# Nanobody Substitutions Against a DUF2268 Domain-Containing Protein

The target is a DUF2268 domain-containing protein from Actinomycetes.

Target sequence: MQLPRDPSNVAYALVAAFPTRLAGDVKSVLAVMPEARLAPTMPFEVEVQGETVAIPSRIYYEEPSPDSERPPLAGTQQVIWHCLYSRHSDGRVRQRHLEQIVASGEPWVVPFVVQLAGEYVLEIIEAIGRGLPGLAVPGSAQRRLYGEFIARNPAFFARTERRVVSYWSCYYRWKYGAFGTYPGYVLLEAFRAAVVEQVGAQWPRHTRTLLADAGEGPV

Starting binder, a nanobody, with residues numbered sequentially along the chain: QVQLQESGGGLVQPGGSLRLSCSASGSDFSIIDSGWYRQALGKQRELVANIASNGFTDYIDSVKGRFTISRDNAKNMVYLQMNSLKPEDTAVYFCNADVILSPRTGEDEDYWGQGTQVTVSS

Co-folded model of the target and the binder:
Amino acid sequence: MQLPRDPSNVAYALVAAFPTRLAGDVKSVLAVMPEARLAPTMPFEVEVQGETVAIPSRIYYEEPSPDSERPPLAGTQQVIWHCLYSRHSDGRVRQRHLEQIVASGEPWVVPFVVQLAGEYVLEIIEAIGRGLPGLAVPGSAQRRLYGEFIARNPAFFARTERRVVSYWSCYYRWKYGAFGTYPGYVLLEAFRAAVVEQVGAQWPRHTRTLLADAGEGPV
Amino acid sequence: QVQLQESGGGLVQPGGSLRLSCSASGSDFSIIDSGWYRQALGKQRELVANIASNGFTDYIDSVKGRFTISRDNAKNMVYLQMNSLKPEDTAVYFCNADVILSPRTGEDEDYWGQGTQVTVSS
């Protein structure tokens, strides 16, 4: 079967980005989003609350004008709205919507936040760090939330770790000469502490790179 | 603003080899992840191989050991070396690239080539 060309297939694909119990809320959000200029890009898959969800790598729904009347979304629907726009092709849009969801306790929000830890836009990484102070607190609900997600999604977290190293190498060596001082590394170590606490055992690192790309060694 | 152009497809006998090339053109861009996808007649498009900006590669199981993806960042080229070709590899092959248009503002976009036909006749 060829790639979907039907606009309803595009909208249905975004329903799959969330657990099935949220399907009605997702459809309500999609009904009030402006028209997309392009289909969402190939999704990444994660396990959330016993289900596999498929979150688009990017969406191309235009953000409404600041002075336009926006649809009245509230509660869960507003969080879904922000989750979707955190996948926008413009990093300033991604950052603004991340800031609205980063402190959420909902397990289905967690993959959107962790995916953004692998960003090339430094301000997004810094916003995650500010929004998750509980990762530094042993036993906190936030630490358990993220630790449980990562424990269930080791391949996804490994890909995120590799992306952090790649973007440090490409864009941030000049500012952070050692990988260990890079805010993305600091954030990854906070996530790792959460998963170690959750599983009670060591957790493998996937931040090693080609020798020329990293000044980092295990310390 | 970025265009991807595939080349190197064609007709080949089983056991033969082809090298696909993908040329990215445009102004002021850099490639993050790039990959090759394929679509056989009546099938969905599927990933074949992916290469990240730092050179890490991934392959689907059916091509591991036979196909090699590589990139030349200086030339904005992505390659797929296909060896030991089988009739099951017959498909239109598409180049894909996630491209950073503005690293300062975080603007990126996903681009596709028009595809190149690979036919492995038995």

Every structure and every binding outcome below is computed from models, not measured at the bench, so read each one as a prediction.

## Tyrosine in place of Ile100, leucine in place of Thr105

In what direction, if any, would tyrosine in place of Ile100 together with leucine in place of Thr105 move binding to the target?

Prediction: Downward, by a large margin, so the starting design stays the current lead. Both residues sit in the binder's CDR3. Ile100 rests against the target's Tyr120 and Tyr171, while Thr105 pairs backbone to backbone with the target's Gly91 and lies against its Arg92. The model finds no dependable placement for the mutant. One possible reason is that tyrosine is larger and more polar than the isoleucine it replaces, but the pair cannot be separated.

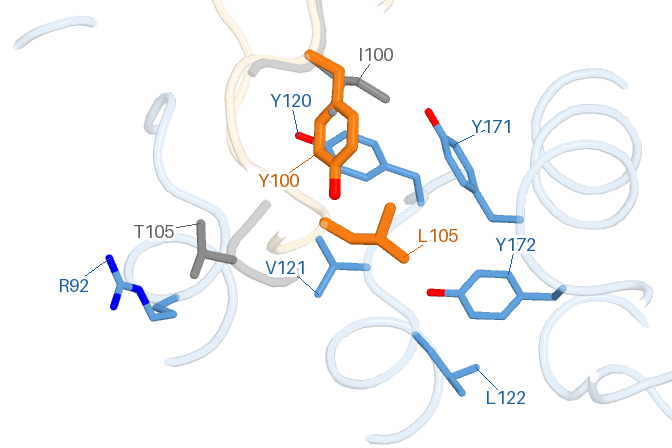
Close-up of tyrosine in place of Ile100 and leucine in place of Thr105 (new side chains orange, old ones gray, target blue), laid onto the earlier design's pose, near target Arg92, Tyr120 and Tyr171. Dashes in these pictures mark polar contacts in a single prediction; the text goes by what most predictions agree on, which may be fewer bonds.

## Serine in place of Gly106, proline in place of Asp108, leucine in place of Glu109

Is the mutant with serine in place of Gly106, proline in place of Asp108 and leucine in place of Glu109 worth synthesizing if the goal is tighter binding?

Prediction: No, it probably binds worse, and the current lead is unchanged. In the lead, this CDR3 stretch is rich in polar contacts. Gly106 makes backbone hydrogen bonds to the target's Gly91, Arg94 and Tyr120. Asp108 forms salt bridges with target Arg58 and Arg94, and Glu109 forms one with target Arg37. The mutant's modelled pose is too uncertain to show what replaces them. A likely factor is charge: proline and leucine cannot form salt bridges with arginines. The three substitutions were not tested apart.

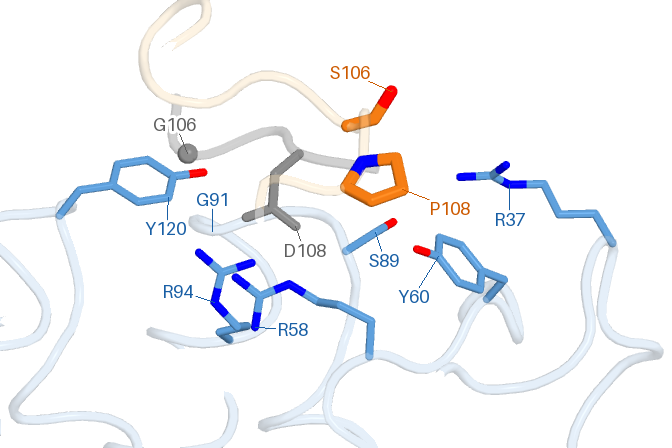
Close-up of proline in place of Asp108 and serine in place of Gly106, near target Arg58, Ser89, Gly91, Arg94 and Tyr120.

## Valine in place of Ile100

If valine in place of Ile100 went into the binder, would the complex with the target be more or less stable?

Prediction: Less stable, and the current lead stays. This substitution stands alone, so the effect belongs to it. Ile100 packs between the target's Tyr120 and Tyr171; valine is also greasy but smaller, and probably fills that space less well. The mutant's contacts cannot be read with confidence.

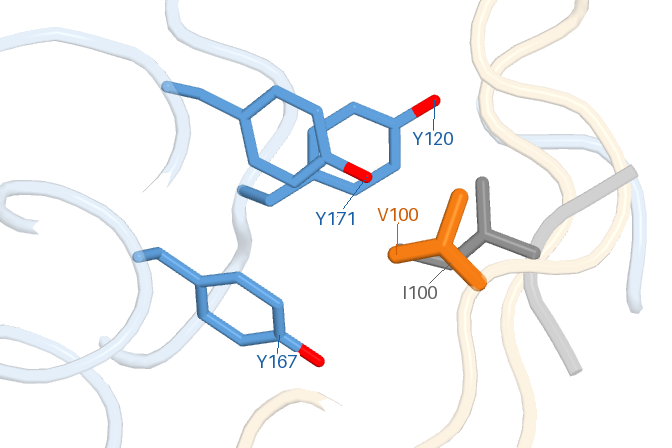
Close-up of valine in place of Ile100, near target Tyr120, Tyr167 and Tyr171.

## Arginine in place of Ser30, glutamine in place of Asp108

For the mutant with arginine in place of Ser30 and glutamine in place of Asp108, what is the direction of any change in binding to the target?

Prediction: Upward; binding improves, and this mutant becomes the current lead. In CDR1, Ser30 hardly meets the target's Tyr171, whereas Arg30 packs against it. In CDR3, Asp108 gives up its salt bridges with target Arg58 and Arg94. Gln108 instead hydrogen-bonds to target Arg58 and Tyr167 and keeps the backbone pairing with Ser89. The binder's Asp98 now forms a salt bridge with Arg58, though Gly106 loses backbone bonds to Gly91 and Tyr120. Perhaps the neutral glutamine costs little because another acid takes up Arg58. Which substitution helps more is unknown.

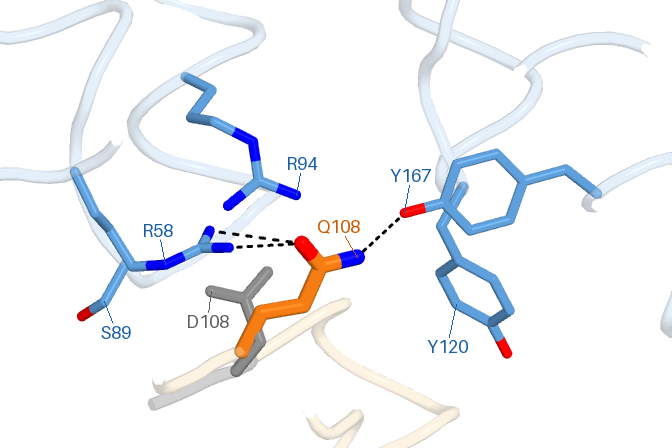
Close-up of glutamine in place of Asp108, near target Arg58, Ser89, Arg94, Tyr120 and Tyr167.

## Glutamine in place of Ile32, alanine in place of Pro103, phenylalanine in place of Gly106

Do glutamine in place of Ile32, alanine in place of Pro103 and phenylalanine in place of Gly106 reduce binding to the target?

Prediction: Yes, they reduce it greatly, and the current lead holds its place. In the lead, Ile32 of CDR1 packs on the target's Tyr167. In CDR3, the backbones of Pro103 and Gly106 hydrogen-bond to target Tyr120 and Arg94. No trustworthy pose emerges for the mutant. Polar glutamine may suit the aromatic face of Tyr167 less than a greasy side chain does, but the blame cannot be divided among the three.

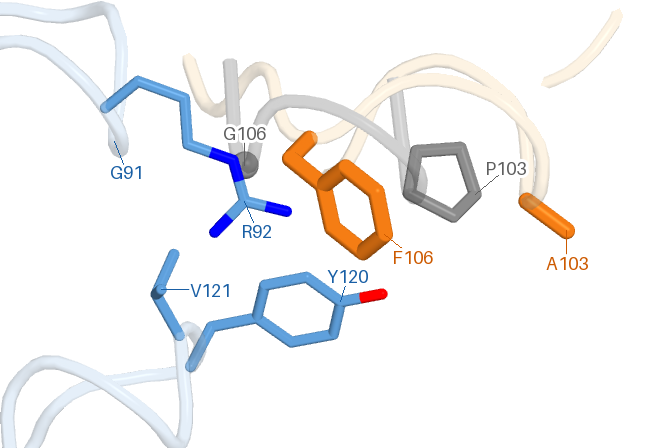
Close-up of phenylalanine in place of Gly106 and alanine in place of Pro103, laid onto the earlier design's pose, near target Gly91, Arg92 and Tyr120.

## Valine in place of Asp98, leucine in place of Asp110

Does binding survive valine in place of Asp98 and leucine in place of Asp110 intact?

Prediction: No, it weakens severely, and the current lead is kept. Both aspartates are in CDR3: Asp98 forms a salt bridge with the target's Arg58, and Asp110 packs on its Thr41. The model cannot place the mutant reliably. Losing the negative charge that faces Arg58 is a plausible cause, though the two substitutions arrive together.

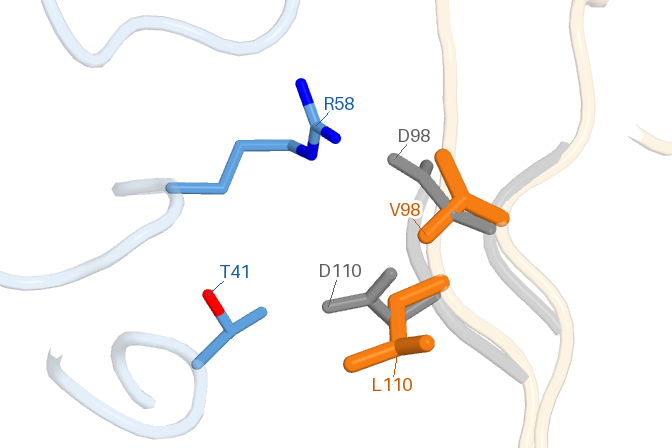
Close-up of leucine in place of Asp110 and valine in place of Asp98, laid onto the earlier design's pose, near target Thr41 and Arg58.

## Arginine in place of Gly55, asparagine in place of Asp98, phenylalanine in place of Arg104

In what direction, if any, would arginine in place of Gly55, asparagine in place of Asp98 and phenylalanine in place of Arg104 move binding to the target?

Prediction: Sharply downward; the current lead does not change. Gly55, in CDR2, has no lasting contact with the target. In CDR3, Asp98 holds target Arg58 through a salt bridge, and Arg104 reaches target Arg92 through its backbone. The mutant's own contacts remain unresolved. Asparagine is close to aspartate in size but uncharged, so the lost salt bridge may again matter; the other two substitutions could contribute as well.

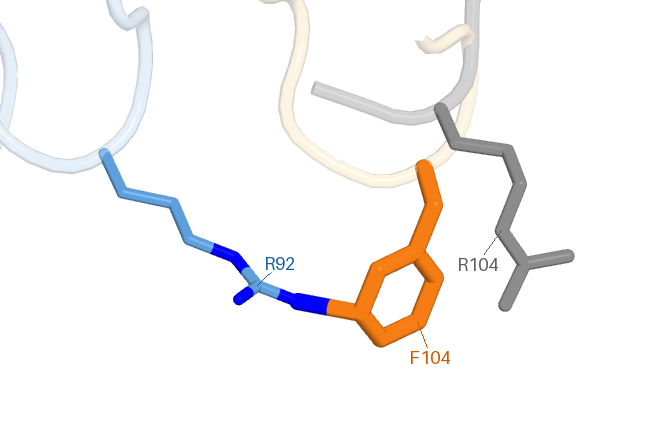
Close-up of phenylalanine in place of Arg104, near target Arg92.

## Leucine in place of Asn54

Is the mutant with leucine in place of Asn54 worth synthesizing if the goal is tighter binding?

Prediction: No, it probably binds much worse, so the current lead remains. Asn54, in CDR2, packs on the target's Ser166. This is a single substitution, so the large predicted loss is its own. Leucine swaps a polar side chain for a greasy one beside a polar serine, which is a likely reason, although the model gives no firm pose to confirm it.

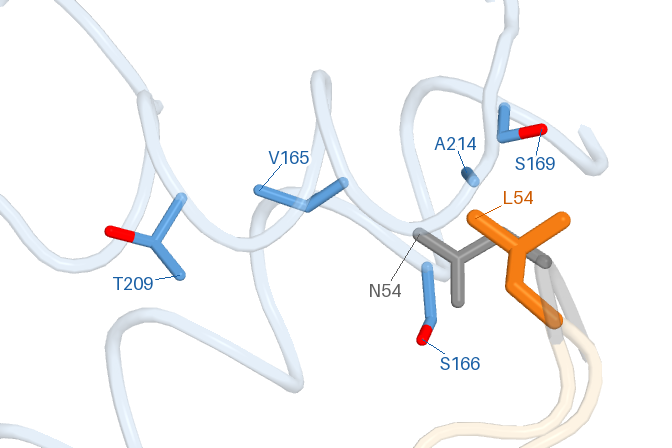
Close-up of leucine in place of Asn54, near target Val165, Ser166 and Ser169.

## Tryptophan in place of Arg30, glutamate in place of Asp58

If tryptophan in place of Arg30 and glutamate in place of Asp58 went into the binder, would the complex with the target be more or less stable?

Prediction: More stable, and this mutant becomes the current lead. The contacts do not explain why. In CDR1, Arg30 packs on the target's Tyr171, yet Trp30 only grazes it. In CDR2, Asp58 has a salt bridge with target Arg162, while Glu58, though still negative, comes only loosely near it in this model. The binder's Phe56 also loses its packing on target Arg208. The gain belongs to the pair.

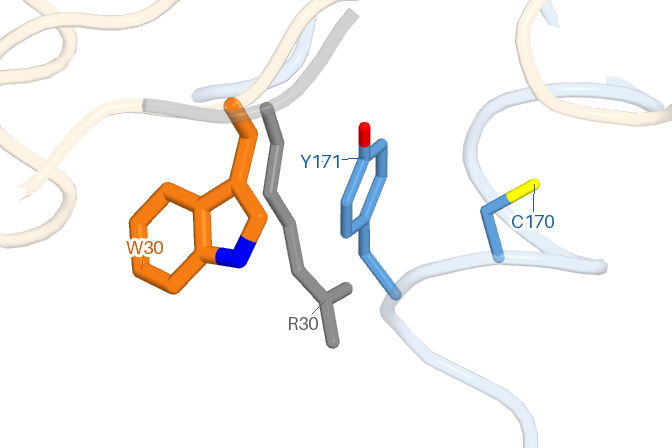
Close-up of tryptophan in place of Arg30, near target Cys170 and Tyr171.

## Valine in place of Ile32

For the mutant with valine in place of Ile32, what is the direction of any change in binding to the target?

Prediction: Upward; binding improves, and the mutant is carried forward as the current lead. This CDR1 substitution acts alone. Val32 keeps the packing on the target's Tyr167, as expected of another greasy side chain. Over in CDR3, Gln108 trades its side-chain hydrogen bond to target Arg58 for a backbone one and gains a bond to Tyr167. Whether that shift produces the improvement is uncertain.

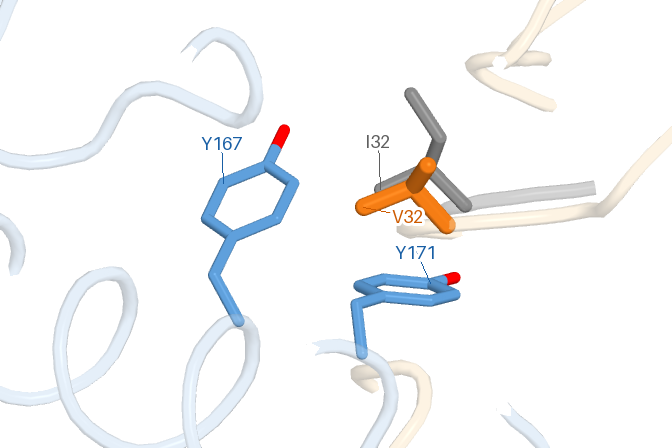
Close-up of valine in place of Ile32, near target Tyr167 and Tyr171.

## Glycine in place of Ser53, arginine in place of Phe56, leucine in place of Ile100

Do glycine in place of Ser53, arginine in place of Phe56 and leucine in place of Ile100 reduce binding to the target?

Prediction: No, they increase it, and this mutant becomes the current lead. In CDR2, Ser53 hydrogen-bonds to the target's Ser166; Gly53 still does so, through its backbone, but loses packing on Cys170. Arg56 keeps Phe56's packing on target Arg162 and Leu210, despite bringing like charge close to Arg162. In CDR3, Leu100 stays against Tyr120 and Tyr171, as a greasy side chain of the same size might. Thr105 adds a backbone pairing with target Arg92. No single substitution can claim the gain.

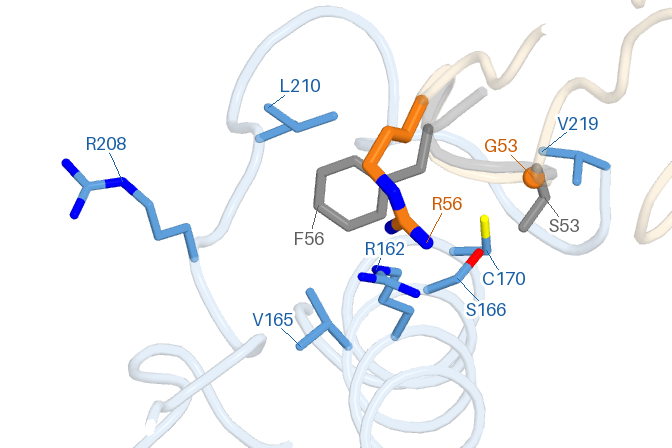
Close-up of arginine in place of Phe56 and glycine in place of Ser53, near target Arg162, Ser166, Cys170 and Leu210.

## Isoleucine in place of Ala52, alanine in place of Arg104, glycine in place of Thr105

Does binding survive isoleucine in place of Ala52, alanine in place of Arg104 and glycine in place of Thr105 intact?

Prediction: No, it weakens drastically, and the current lead stands. Ala52, in CDR2, only brushes the target's Ser166. In CDR3, Arg104 and Thr105 bond through their backbones to target Arg92, and Thr105 also to Gly91. The mutant has no reliable pose. Since those bonds do not come from the replaced side chains, the contacts leave the cause open.

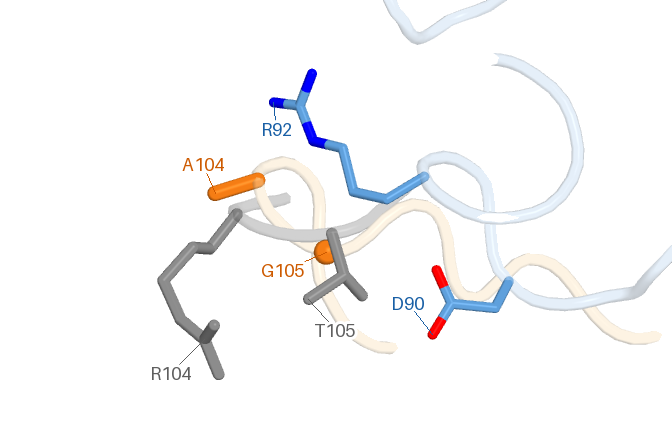
Close-up of glycine in place of Thr105 and alanine in place of Arg104, laid onto the earlier design's pose, near target Asp90 and Arg92.

## Isoleucine in place of Leu100, arginine in place of Pro103

In what direction, if any, would isoleucine in place of Leu100 and arginine in place of Pro103 move binding to the target?

Prediction: No clear direction; it stays about where it is, and the current lead is retained. Ile100 packs on the target's Tyr120 and Tyr171 just as Leu100 does, fitting two greasy side chains of equal size. Arg103 preserves Pro103's backbone hydrogen bond to Tyr120 but loses its packing there. Opposing small effects could still be hidden in the pair.

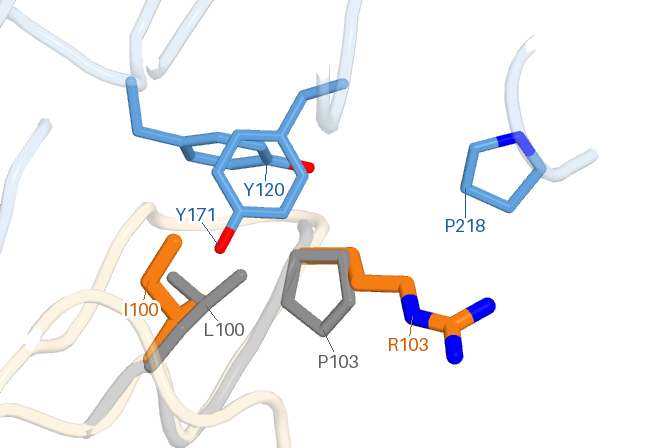
Close-up of isoleucine in place of Leu100 and arginine in place of Pro103, near target Tyr120, Tyr171 and Pro218.

## Leucine in place of Ile31, phenylalanine in place of Leu100

Is the mutant with leucine in place of Ile31 and phenylalanine in place of Leu100 worth synthesizing if the goal is tighter binding?

Prediction: No, it probably binds far worse, and the current lead is not replaced. Residue 31, in CDR1, barely meets the target's Tyr171 either way. In CDR3, Phe100 keeps Tyr120 but loses Tyr171, and the whole pose shifts. Val32 leaves target Tyr167 for Tyr120 and Tyr171, while Gly53 and Asn54 lose backbone hydrogen bonds to Ser166. Asp33 gains a bond to Tyr167. The bulk of phenylalanine may force the shift, but its partner substitution leaves some doubt.

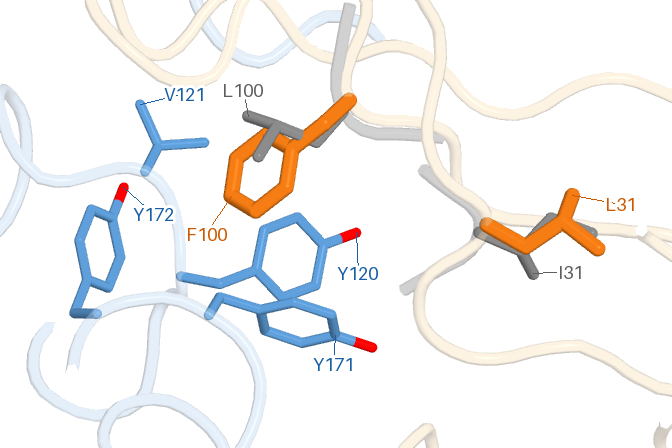
Close-up of phenylalanine in place of Leu100 and leucine in place of Ile31, with the old binder laid onto the new pose, near target Tyr120 and Tyr171.

## The best design overall

The best predicted binder is the mutant that introduced Gly53, Arg56 and Leu100, on top of the earlier Trp30, Val32, Glu58 and Gln108. It is predicted to bind far better than the start.

Final binder sequence: QVQLQESGGGLVQPGGSLRLSCSASGSDFWIVDSGWYRQALGKQRELVANIAGNGRTEYIDSVKGRFTISRDNAKNMVYLQMNSLKPEDTAVYFCNADVLLSPRTGEQEDYWGQGTQVTVSS

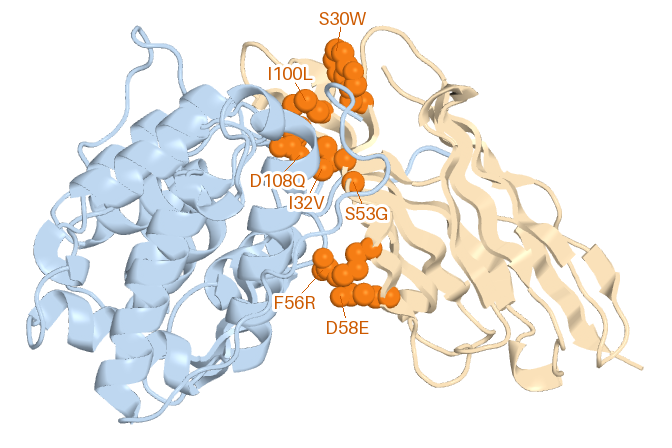
The whole final complex, with the target pale blue, the binder pale orange, and the side chains that differ from the start as orange spheres.

## What this target wants from a binder

The predictions favor a CDR3 that carries most of the interface, supported by CDR1 and CDR2. At binder position 100, facing target Tyr120 and Tyr171, they favor leucine or isoleucine. Valine alone is worse, and tyrosine and phenylalanine both fare badly, though each came with a partner. Position 32, against target Tyr167, favors a greasy side chain: valine is the better one, while glutamine fails in company.

Acids suit the target's arginines. Asp98 is best left negative, since valine and asparagine both appear in much weaker mutants. Glu109 and Asp110, which face target Arg37 and Arg58 in the final model, also look worth keeping, though their leucine replacements were never tested alone. Position 108 is different: neutral glutamine does well there, and proline appears only in a losing group.

In CDR2, Asn54 should stay polar beside target Ser166, because leucine alone is predicted to be very costly. Gly53, Arg56 and Glu58 are all compatible with strong predicted binding, and Glu58 does form a salt bridge with target Arg162 in the final model. Their separate contributions are unknown, as is that of Trp30.

From 104 to 106, the backbone does much of the work along target Gly91, Arg92 and Arg94. Every mutant that altered this stretch is predicted to be worse, always alongside other substitutions, so the cautious choice is to leave Arg104, Thr105 and Gly106 alone. Position 103 seems more forgiving: arginine is tolerated, while alanine was seen only in a failing group.